Interviewer: The target is an NlpC/P60 family protein from an uncultured Agitococcus species: MIEKYLAKHYEWPPCWQLVADVYVNELGLCVDDYTPKTDSMRDVANAFRLALHDNKHGFAQQESANNYDVVLLGKNKKVTHCGLYYNNGVLHSLRNMVIWQPLAQITDTYGLIEYYRYDRNN

The starting nanobody, numbered sequentially, is: QVQLVQSGGGLVQAGGSLRLSCAASVRLSSIDIMGWYRQAPGKQRELVADITSGGTTNYADSGKGRFTISRDNAKNTVYLQMNRLKPEDTAVYYCHALTEGDDIFAAWGQGTQVTVSS

Predicted starting complex, target first:
Amino acid sequence: MIEKYLAKHYEWPPCWQLVADVYVNELGLCVDDYTPKTDSMRDVANAFRLALHDNKHGFAQQESANNYDVVLLGKNKKVTHCGLYYNNGVLHSLRNMVIWQPLAQITDTYGLIEYYRYDRNN
Amino acid sequence: QVQLVQSGGGLVQAGGSLRLSCAASVRLSSIDIMGWYRQAPGKQRELVADITSGGTTNYADSGKGRFTISRDNAKNTVYLQMNRLKPEDTAVYYCHALTEGDDIFAAWGQGTQVTVSS
């Protein structure tokens, strides 16, 4: 599954574009694009955090991750990046590549990790 | 952007060893993750190994048990020790680094050829 996304490149904003692409292709789900007009990945990630907390997009925050959960990553209590949980790691897009990192590296790197699961009934 | 300068590599017989080095232009403590990808002709670039600033390693299956990644903060350098080399390890090896910030961007070294003869 993830190998095909590791070979892809995403336009701005890359972290959410990856999420949207995986959801369409693997889940058959179209998610809204709540991207603010900004050049800052932090601003983009924070906008999606606000949207996901507001439950406008059918997501609910989870205590533990399942495959395809949206993952918000941050430092110093601020979200800076987003991606997808898959197989005990996070698939996420940088500006110039897609990577998958095992959860042990994610928890070593980020002090804030939040999981959001799409639920059509939510 | 972070500049990455690679050294090491070359030609070695199967069963031999090489050590790759990658020096960063900034302190390693400001780099979230650093390591190596490799690319053989006609293939996609693939992860070999990387290590976080906190020391958490990740190894691709192809080199697990034979390759060791390590860091030397005093020299701003990360090392890949490659033992028991096989012809299928032949590739161009690229150092990479991810730094903190809004511009989450992978920096790349210049590449070094590793050739393992049978």
């Amino acid at each position: 599954m993830i190998e095909k996304y590791l070979a892809k490149h995403y336009e701005w904003p890359p972290c959410w574009q990856l999420v949207a692409d995986v959801y369409v292709n693997e889940l058959g789900l179209c998610v809204d694009d709540y991207t603010p007009k900004t050049d800052s990945m932090r601003d983009v990630a924070n906008a999606f955090r606000l949207a996901l907390h507001d439950n406008k997009h059918g997501f609910a925050q989870q205590e533990s991750a399942n495959n395809y959960d949206v993952v918000l990553l941050g430092k110093n209590k601020k979200v800076t990046h987003c991606g997808l949980y898959y197989n005990n790691g996070v698939l996420h897009s940088l500006r110039n590549m897609v990577i998958w990192q095992p959860l042990a590296q994610i928890t070593d790197t980020y002090g804030l990790i939040e999981y959001y699961r799409y639920d059509r009934n939510n | 952007q972070v500049q990455l300068v690679q050294s090491g590599g070359g030609l070695v017989q199967a069963g031999g060893s090489l050590r790759l080095s990658c020096a960063a232009s900034v302190r390693l403590s400001s780099i979230d993750i650093m390591g190596w990808y490799r690319q053989a002709p006609g293939k996609q670039r693939e992860l070999v190994a990387d290590i976080t600033s906190g020391g958490t390693t990740n190894y691709a299956d192809s080199g697990k048990g034979r390759f060791t990644i390590s860091r030397d903060n005093a020299k701003n350098t990360v090392y890949l020790q490659m033992n028991r080399l096989k012809p299928e390890d032949t590739a161009v090896y690229y150092c990479h680094a991810l730094t903190e910030g809004d511009d989450i961007f992978a920096a790349w070294g210049q590449g070094t050829q590793v050739t393992v003869s049978s």

Designer: All structures and effects on binding here are computed, not measured.

Interviewer: The first design is D32→Y + N58→W. The binder's D32, in CDR1, forms a salt bridge with target K75 and touches T109, while N58, in CDR2, rests on target P102. Is this bad news for binding?

Designer: Yes, the prediction is very bad news. No reliable pose emerges, so contacts cannot explain it, though one or both rings may be too bulky. The starting nanobody remains the parent sequence, the best so far, on which each design builds.

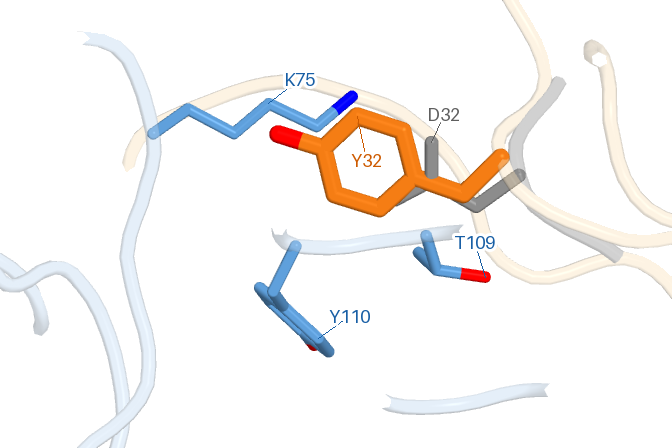
D32→Y is shown with the old side chain gray, the new one orange, and target K75, T109 and Y110 blue. The close-ups each come from a single predicted structure, whose polar contacts are dashed; the text follows the consensus of the predictions, so the two can differ.

Interviewer: In CDR3, G101 grazes target R42, while D102 hydrogen-bonds to target S40 and pairs with R42's charge. With G101→A + D102→Y, would binding remain the same?

Designer: Yes, it is predicted to stay about the same. Neither new residue holds a contact, but binder E100 and D103 gain hydrogen bonds that may compensate. The parent sequence stays.

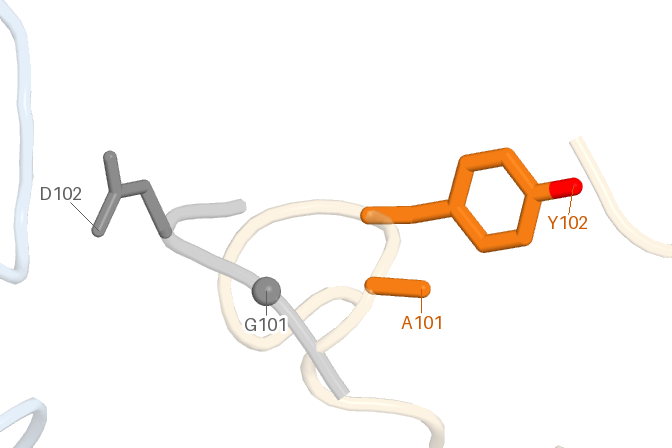
G101→A + D102→Y is shown with the old binder laid onto the new pose.

Interviewer: D32→L + A106→M replaces the partner of target K75, plus a CDR3 alanine that touches target M97 and bonds through its backbone to N96. Is that favourable?

Designer: Yes, it is predicted to be favourable, and both changes enter the parent sequence. L32 keeps the contact with target T109 without the salt bridge. M106 keeps alanine's contacts and reaches target L94, and binder I33 meets target Q101. Better hydrophobic packing may explain it, though neither change is isolated.

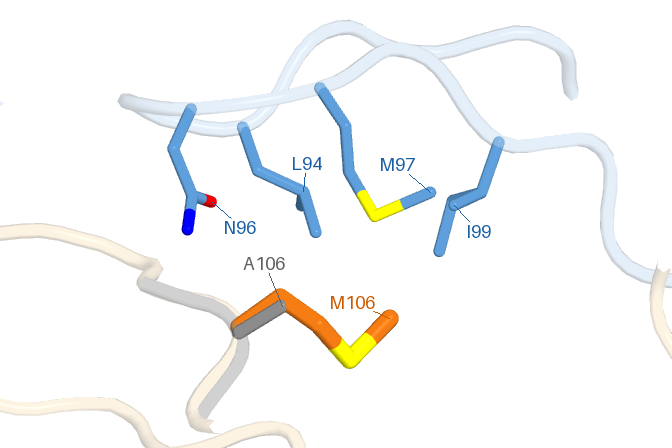
A106→M is shown with target L94, N96, M97 and I99.

Interviewer: D103, in CDR3, lies against target R95 and forms a salt bridge with it. Is D103→N bad news?

Designer: No, it's good news for predicted binding, and it is carried forward. N103 only brushes R95, but binder D102 gains contacts with target S40 and R42, and binder I104 reaches target M41. The neutral amide may let the loop settle in a way that outweighs the lost salt bridge.

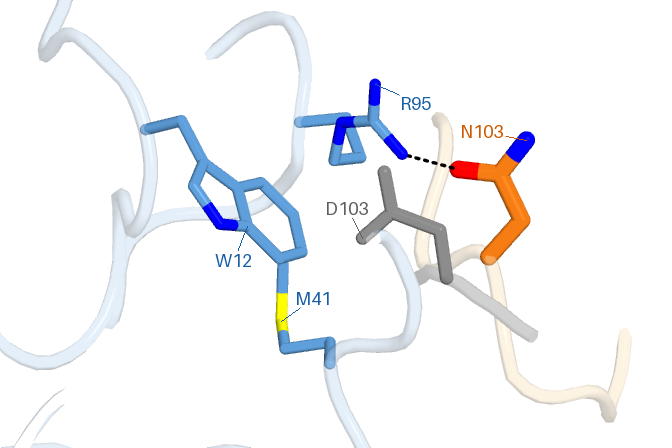
D103→N is shown with target W12, M41 and R95.

Interviewer: Binder L32 touches target T109, and binder G101 skims target R42. With L32→D + G101→L, would binding remain the same?

Designer: Yes, modelled binding is about level, so neither is kept. D32 regains its bridge to target K75, L101 finds no lasting partner, and binder E100 takes over target R42 from D102. This hints that leucine at 32 is not essential to the earlier gain.

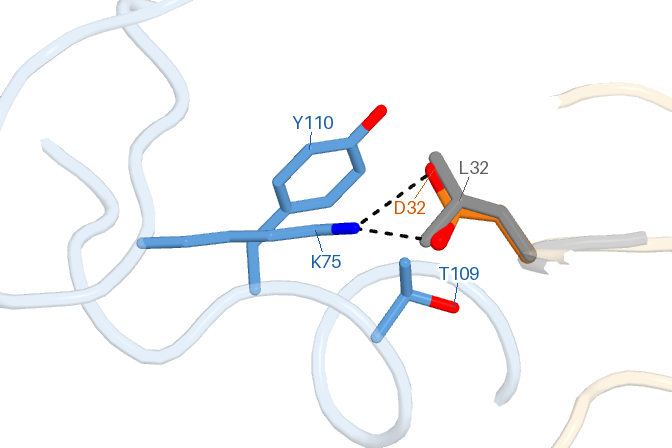
L32→D is shown with target K75, T109 and Y110.

Interviewer: G54, in CDR2, lightly touches target D108, as binder N103 does target R95. Is G54→R + N103→I favourable?

Designer: No, the prediction is unfavourable, and both are dropped. R54 lies against D108, but binder T56 loses its backbone bond there. I103 only grazes target D39 and R95, and binder D102 loses its bond to target S40. Either loop could be responsible.

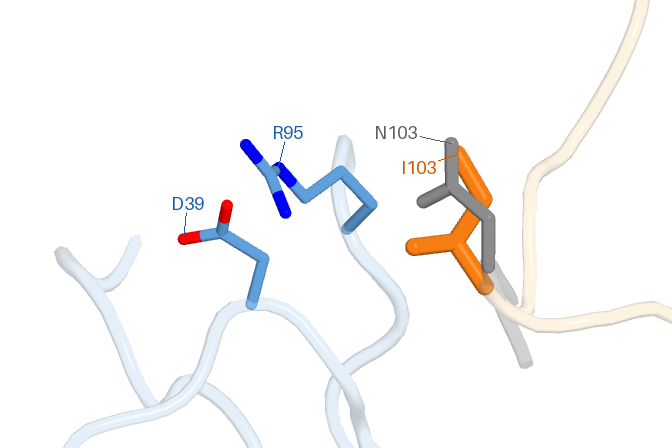
N103→I is shown with target D39 and R95.

Interviewer: I51, in CDR2, skims target Q105. I104, in CDR3, contacts target M41, H81 and L94 and pairs backbones with R95. Is I51→L + I104→Y bad news?

Designer: No, the prediction is good news, and both join the parent sequence. L51 still hardly meets the target. Y104 gives up L94, keeps the rest, and adds packing and a hydrogen bond with target T80. Binder E100 switches its salt bridge from target K75 to R42. A ring with a hydroxyl plausibly suits this partly polar site, although L51 may contribute.

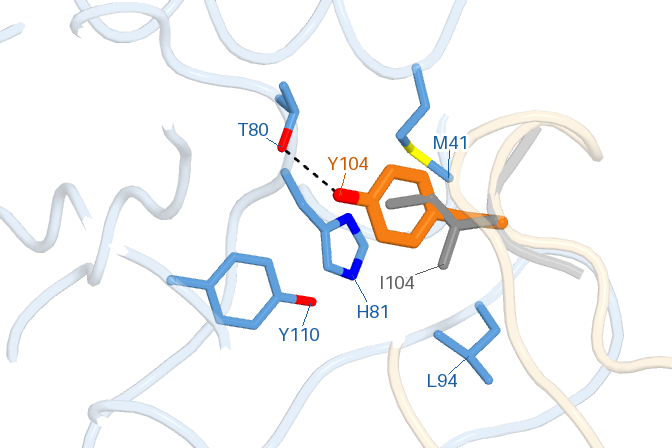
I104→Y is shown with target M41, T80, H81, L94 and Y110.

Interviewer: Beside that lightly engaged L51, binder T52 touches target Q105 and hydrogen-bonds to D108. With L51→R + T52→Y, would binding remain the same?

Designer: No, it is predicted to fall sharply, so neither stays. R51 has no stable contact, and Y52 retains only Q105. Binder D50 and T56 also lose bonds to Q105, suggesting that the larger residues unseat CDR2 from this target helix.

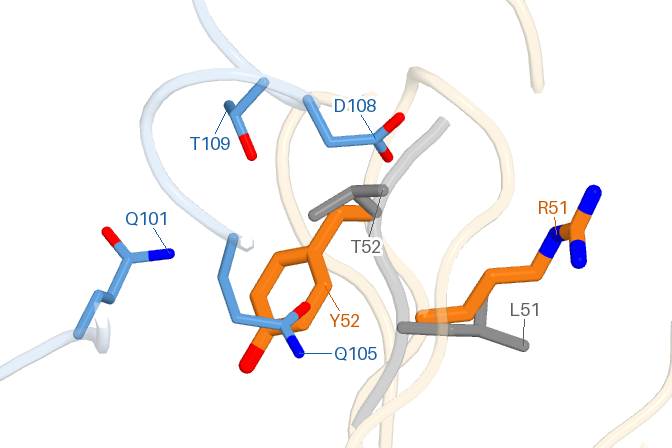
L51→R + T52→Y is shown with target Q101, Q105, D108 and T109.

Interviewer: Is N58→S, which shortens the binder residue resting on target P102, favourable?

Designer: It is neutral in the prediction and is not adopted. Serine only brushes target P102 and Q105, so asparagine's packing probably adds little.

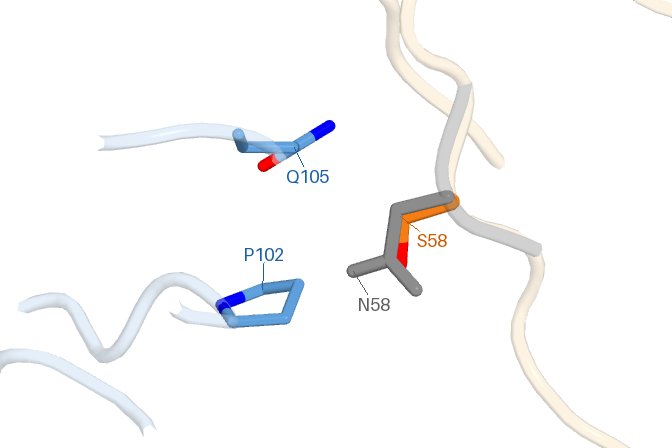
N58→S is shown with target P102 and Q105.

Interviewer: In CDR3, L98 sits against target L94, while N103 now touches target R95 and bonds to the backbones of D39 and M41. Is L98→G + N103→I bad news?

Designer: Yes, very bad news for predicted binding, and both are discarded. Neither new residue keeps a contact. Glycine has no side chain to pack, and isoleucine's cannot hydrogen-bond, so both losses may matter.

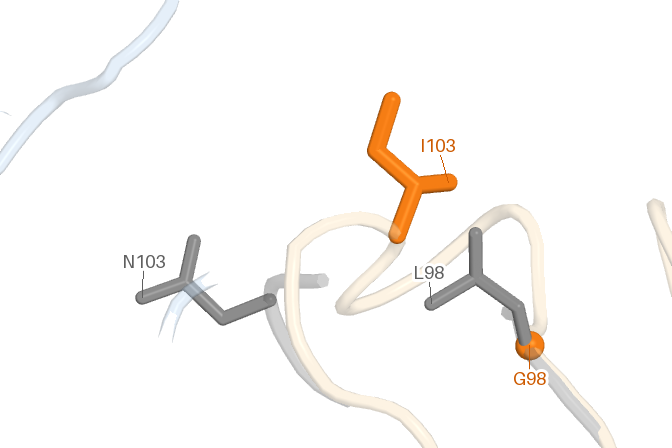
L98→G + N103→I is shown with the old binder laid onto the new pose.

Interviewer: G55, in CDR2, just reaches target D108. If G55→E were the only difference, would binding remain the same?

Designer: Yes, it is expected to be about the same, and the parent sequence stands. E55 stays at the margin, probably leaving its charge in solvent, while binder G54 gains a backbone bond to D108.

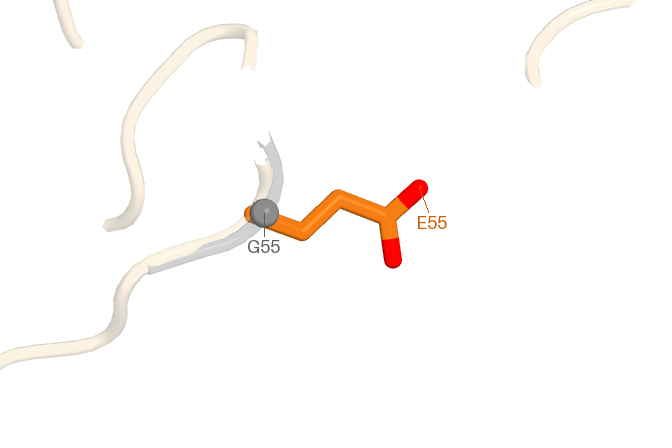
G55→E is shown with no target residue close enough to draw.

Interviewer: I33, in CDR1, grazes target Q101 and Q105, and binder G54 grazes target D108. Is I33→Q + G54→Y favourable?

Designer: No, it is predicted to be strongly unfavourable, and neither is kept. Q33 bonds to target Q101 and T109, and Y54 lies on target D108 and T109. But the pose shifts, separating binder Y37 from target M97 and breaking binder T52's bond to D108. The new contacts seem to displace more useful ones.

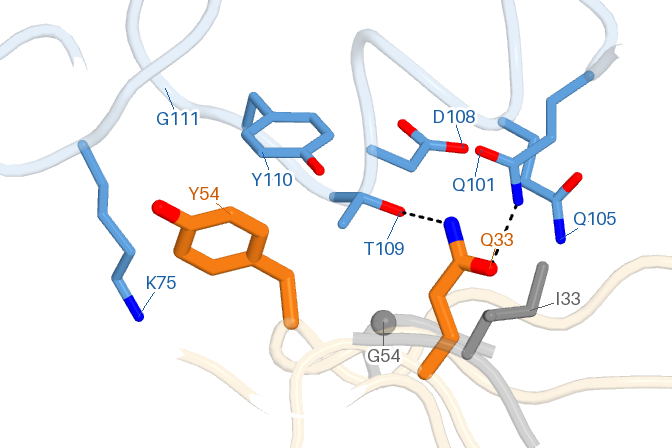
I33→Q + G54→Y is shown with target residues including Q101, Q105, D108 and T109.

Interviewer: Binder T52 and T56 both hydrogen-bond to target D108, and T56 nestles against target A104 and Q105. Is T52→H + T56→H bad news?

Designer: Yes, predicted binding is far worse, so the threonines stay. H52 bonds to target Q105 and T109, but both side-chain bonds to D108 disappear, as does binder D50's bond to Q105. The rings are probably too large for this close fit.

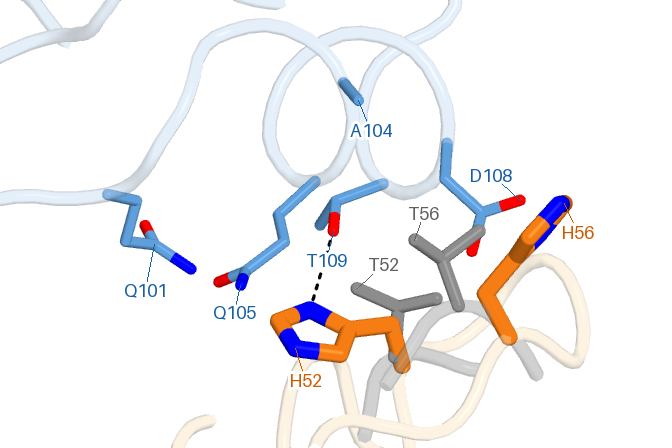
T52→H + T56→H is shown with target Q101, A104, Q105, D108 and T109.

Interviewer: Binder L32 leans on target T109. With L32→N alone, would binding remain the same?

Designer: No, it is predicted to decrease, so leucine remains. N32 keeps T109 and bonds to target K75, but binder E100 loses its bridge to target R42, and binder D102 its bond to target R95. Aspartate was tolerated in an earlier pair, so the cost may lie in these CDR3 losses more than in polarity.

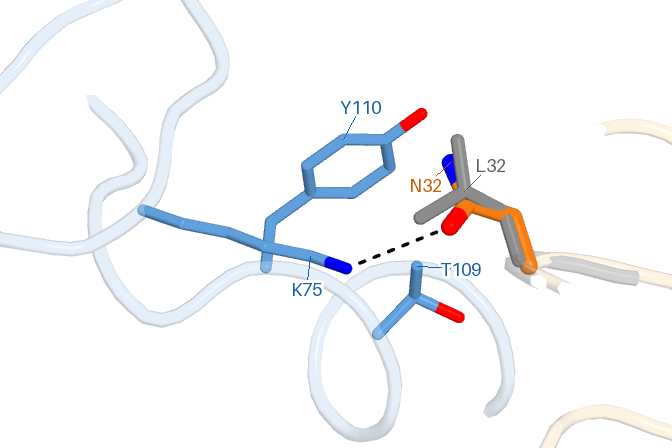
L32→N is shown with target K75, T109 and Y110.

Interviewer: T56→V + Y104→Q replaces binder side chains that hydrogen-bond to target D108 and T80, respectively. Is it favourable?

Designer: No, it is computed to be unfavourable and is set aside. V56 preserves the packing but loses both bonds to D108, and Q104 trades T80 for target L94. Either missing hydroxyl could account for the decline.

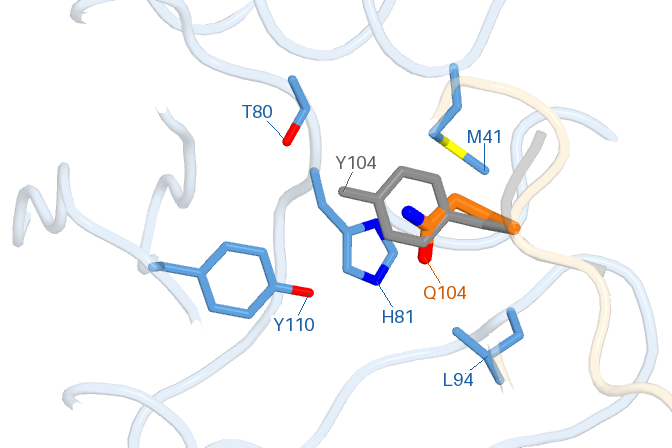
Y104→Q is shown with target M41, T80, H81, L94 and Y110.

Interviewer: L98→G + N103→H alters the binder residues that meet target L94 and the backbones of D39 and M41. Is that bad news?

Designer: Yes, modelled binding drops steeply, and the parent sequence holds. G98 loses contact, and H103 merely skims target R95. Both designs with G98 fare very poorly, which points toward the missing leucine, but both also remove N103.

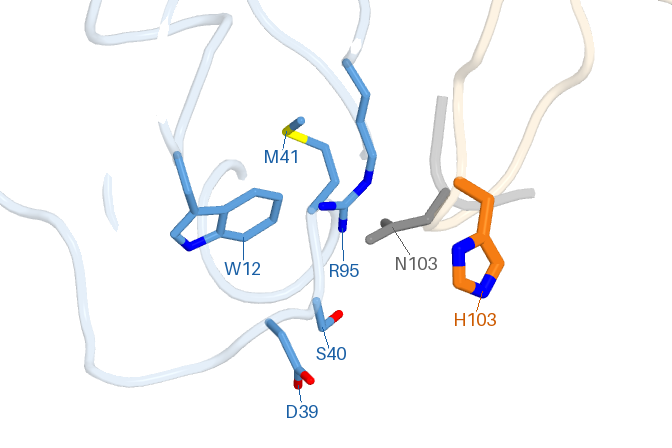
N103→H is shown with target W12, D39, S40, M41 and R95.

Interviewer: Binder L32 rests on target T109, and binder G55 brushes target D108. With L32→I + G55→D, would binding remain the same?

Designer: No, it is expected to decrease, so neither is retained. I32 only grazes target T109 and Y110, D55 stays marginal, and binder T56 loses its backbone bond to D108. Isoleucine's branching may fit less well. Charge at 55 is a weaker explanation, since glutamate was tolerated.

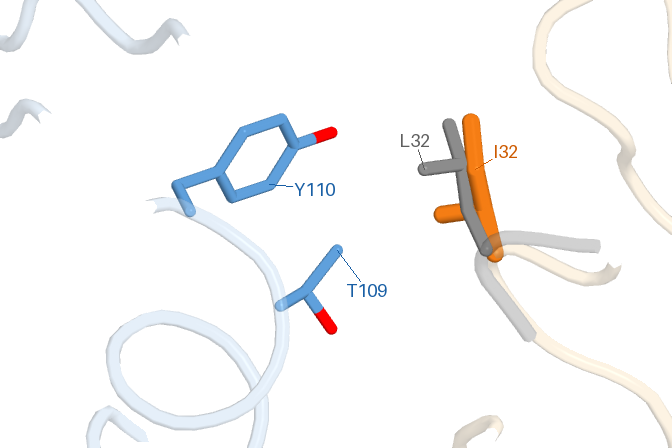
L32→I is shown with target T109 and Y110.

Interviewer: Binder L98 covers target L94, and binder Y104 meets target M41, T80 and H81. Is L98→S + Y104→D favourable?

Designer: No, the prediction is unfavourable, and both are dropped. S98 has no lasting contact, while D104 exchanges tyrosine's packing for contact and a salt bridge with target R95. That charge pair apparently cannot replace what the larger side chains supply.

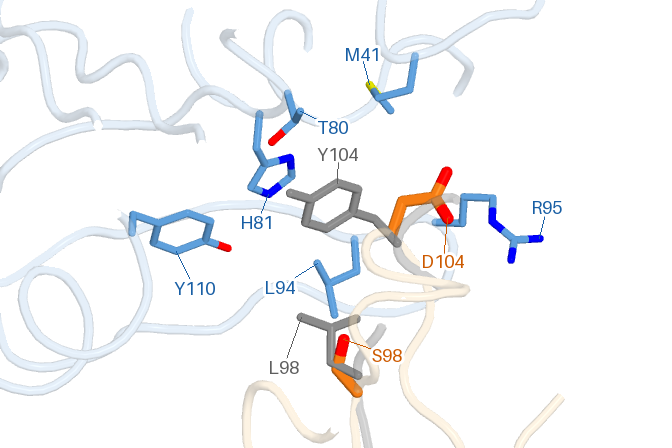
L98→S + Y104→D is shown with target M41, T80, H81, L94, R95 and Y110.

Interviewer: L32→V + Y104→R changes the binder's partners for target T109 and for the site around T80. Is it bad news?

Designer: Yes, it's bad news for predicted binding, and neither is kept. V32 scarcely reaches T109. R104 contacts target M41, H81 and L94 and bonds to Y110, but loses T80, while binder E100 swings from target R42 to K75. Looser packing at 32 or the rearranged CDR3 could be the cause.

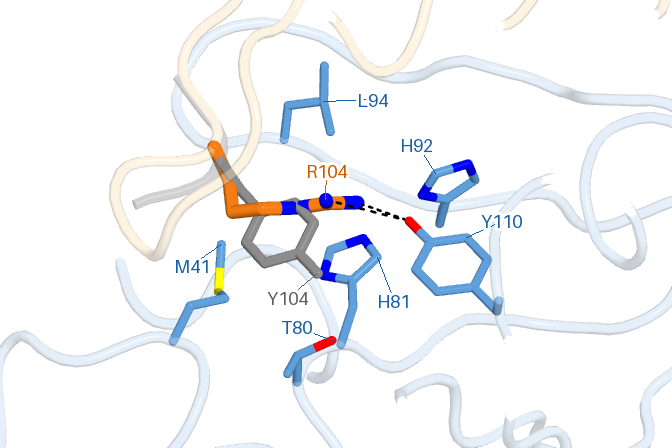
Y104→R is shown with target M41, T80, H81, H92, L94 and Y110.

Interviewer: Which design is best overall?

Designer: The one carrying D32→L + I51→L + D103→N + I104→Y + A106→M. Its interface is confidently modelled, and it is predicted to bind far better than the start: QVQLVQSGGGLVQAGGSLRLSCAASVRLSSILIMGWYRQAPGKQRELVADLTSGGTTNYADSGKGRFTISRDNAKNTVYLQMNRLKPEDTAVYYCHALTEGDNYFMAWGQGTQVTVSS

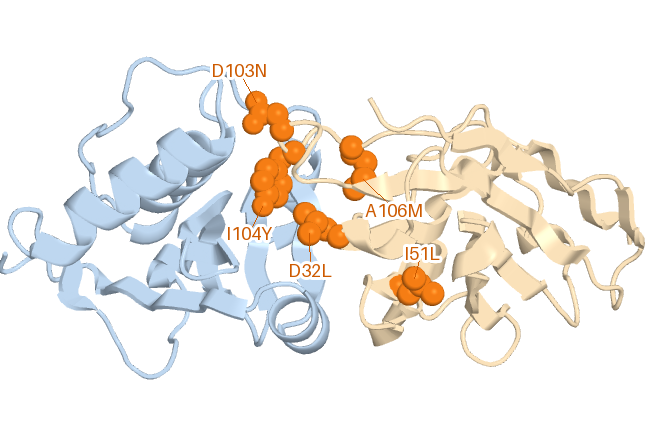
The final complex is shown with the target pale blue, the binder pale orange, and side chains that differ from the start as orange spheres.

Interviewer: What does this target want from a binder?

Designer: The predictions favour hydrophobic cover for target L94, M97 and I99, supplied by binder L98 and M106 with framework Y37 and W108. In CDR3, they favour a neutral amide at 103, bonding to the target backbone at D39 and M41. They also favour tyrosine at 104, reaching target T80 while pairing backbones with R95, with binder E100 bridging to target R42.

In CDR2, they favour small hydroxyl-bearing threonines at 52 and 56 against target Q105 and D108. Leucine suits binder position 32, beside target T109, while position 55 tolerates glutamate and 58 serine.

They argue against bulky residues at binder positions 52, 54 and 56 and against shrinking L98, although that evidence comes from paired changes. They also discourage adding a hydrogen bond or salt bridge at the expense of the contacts that already seat the loops.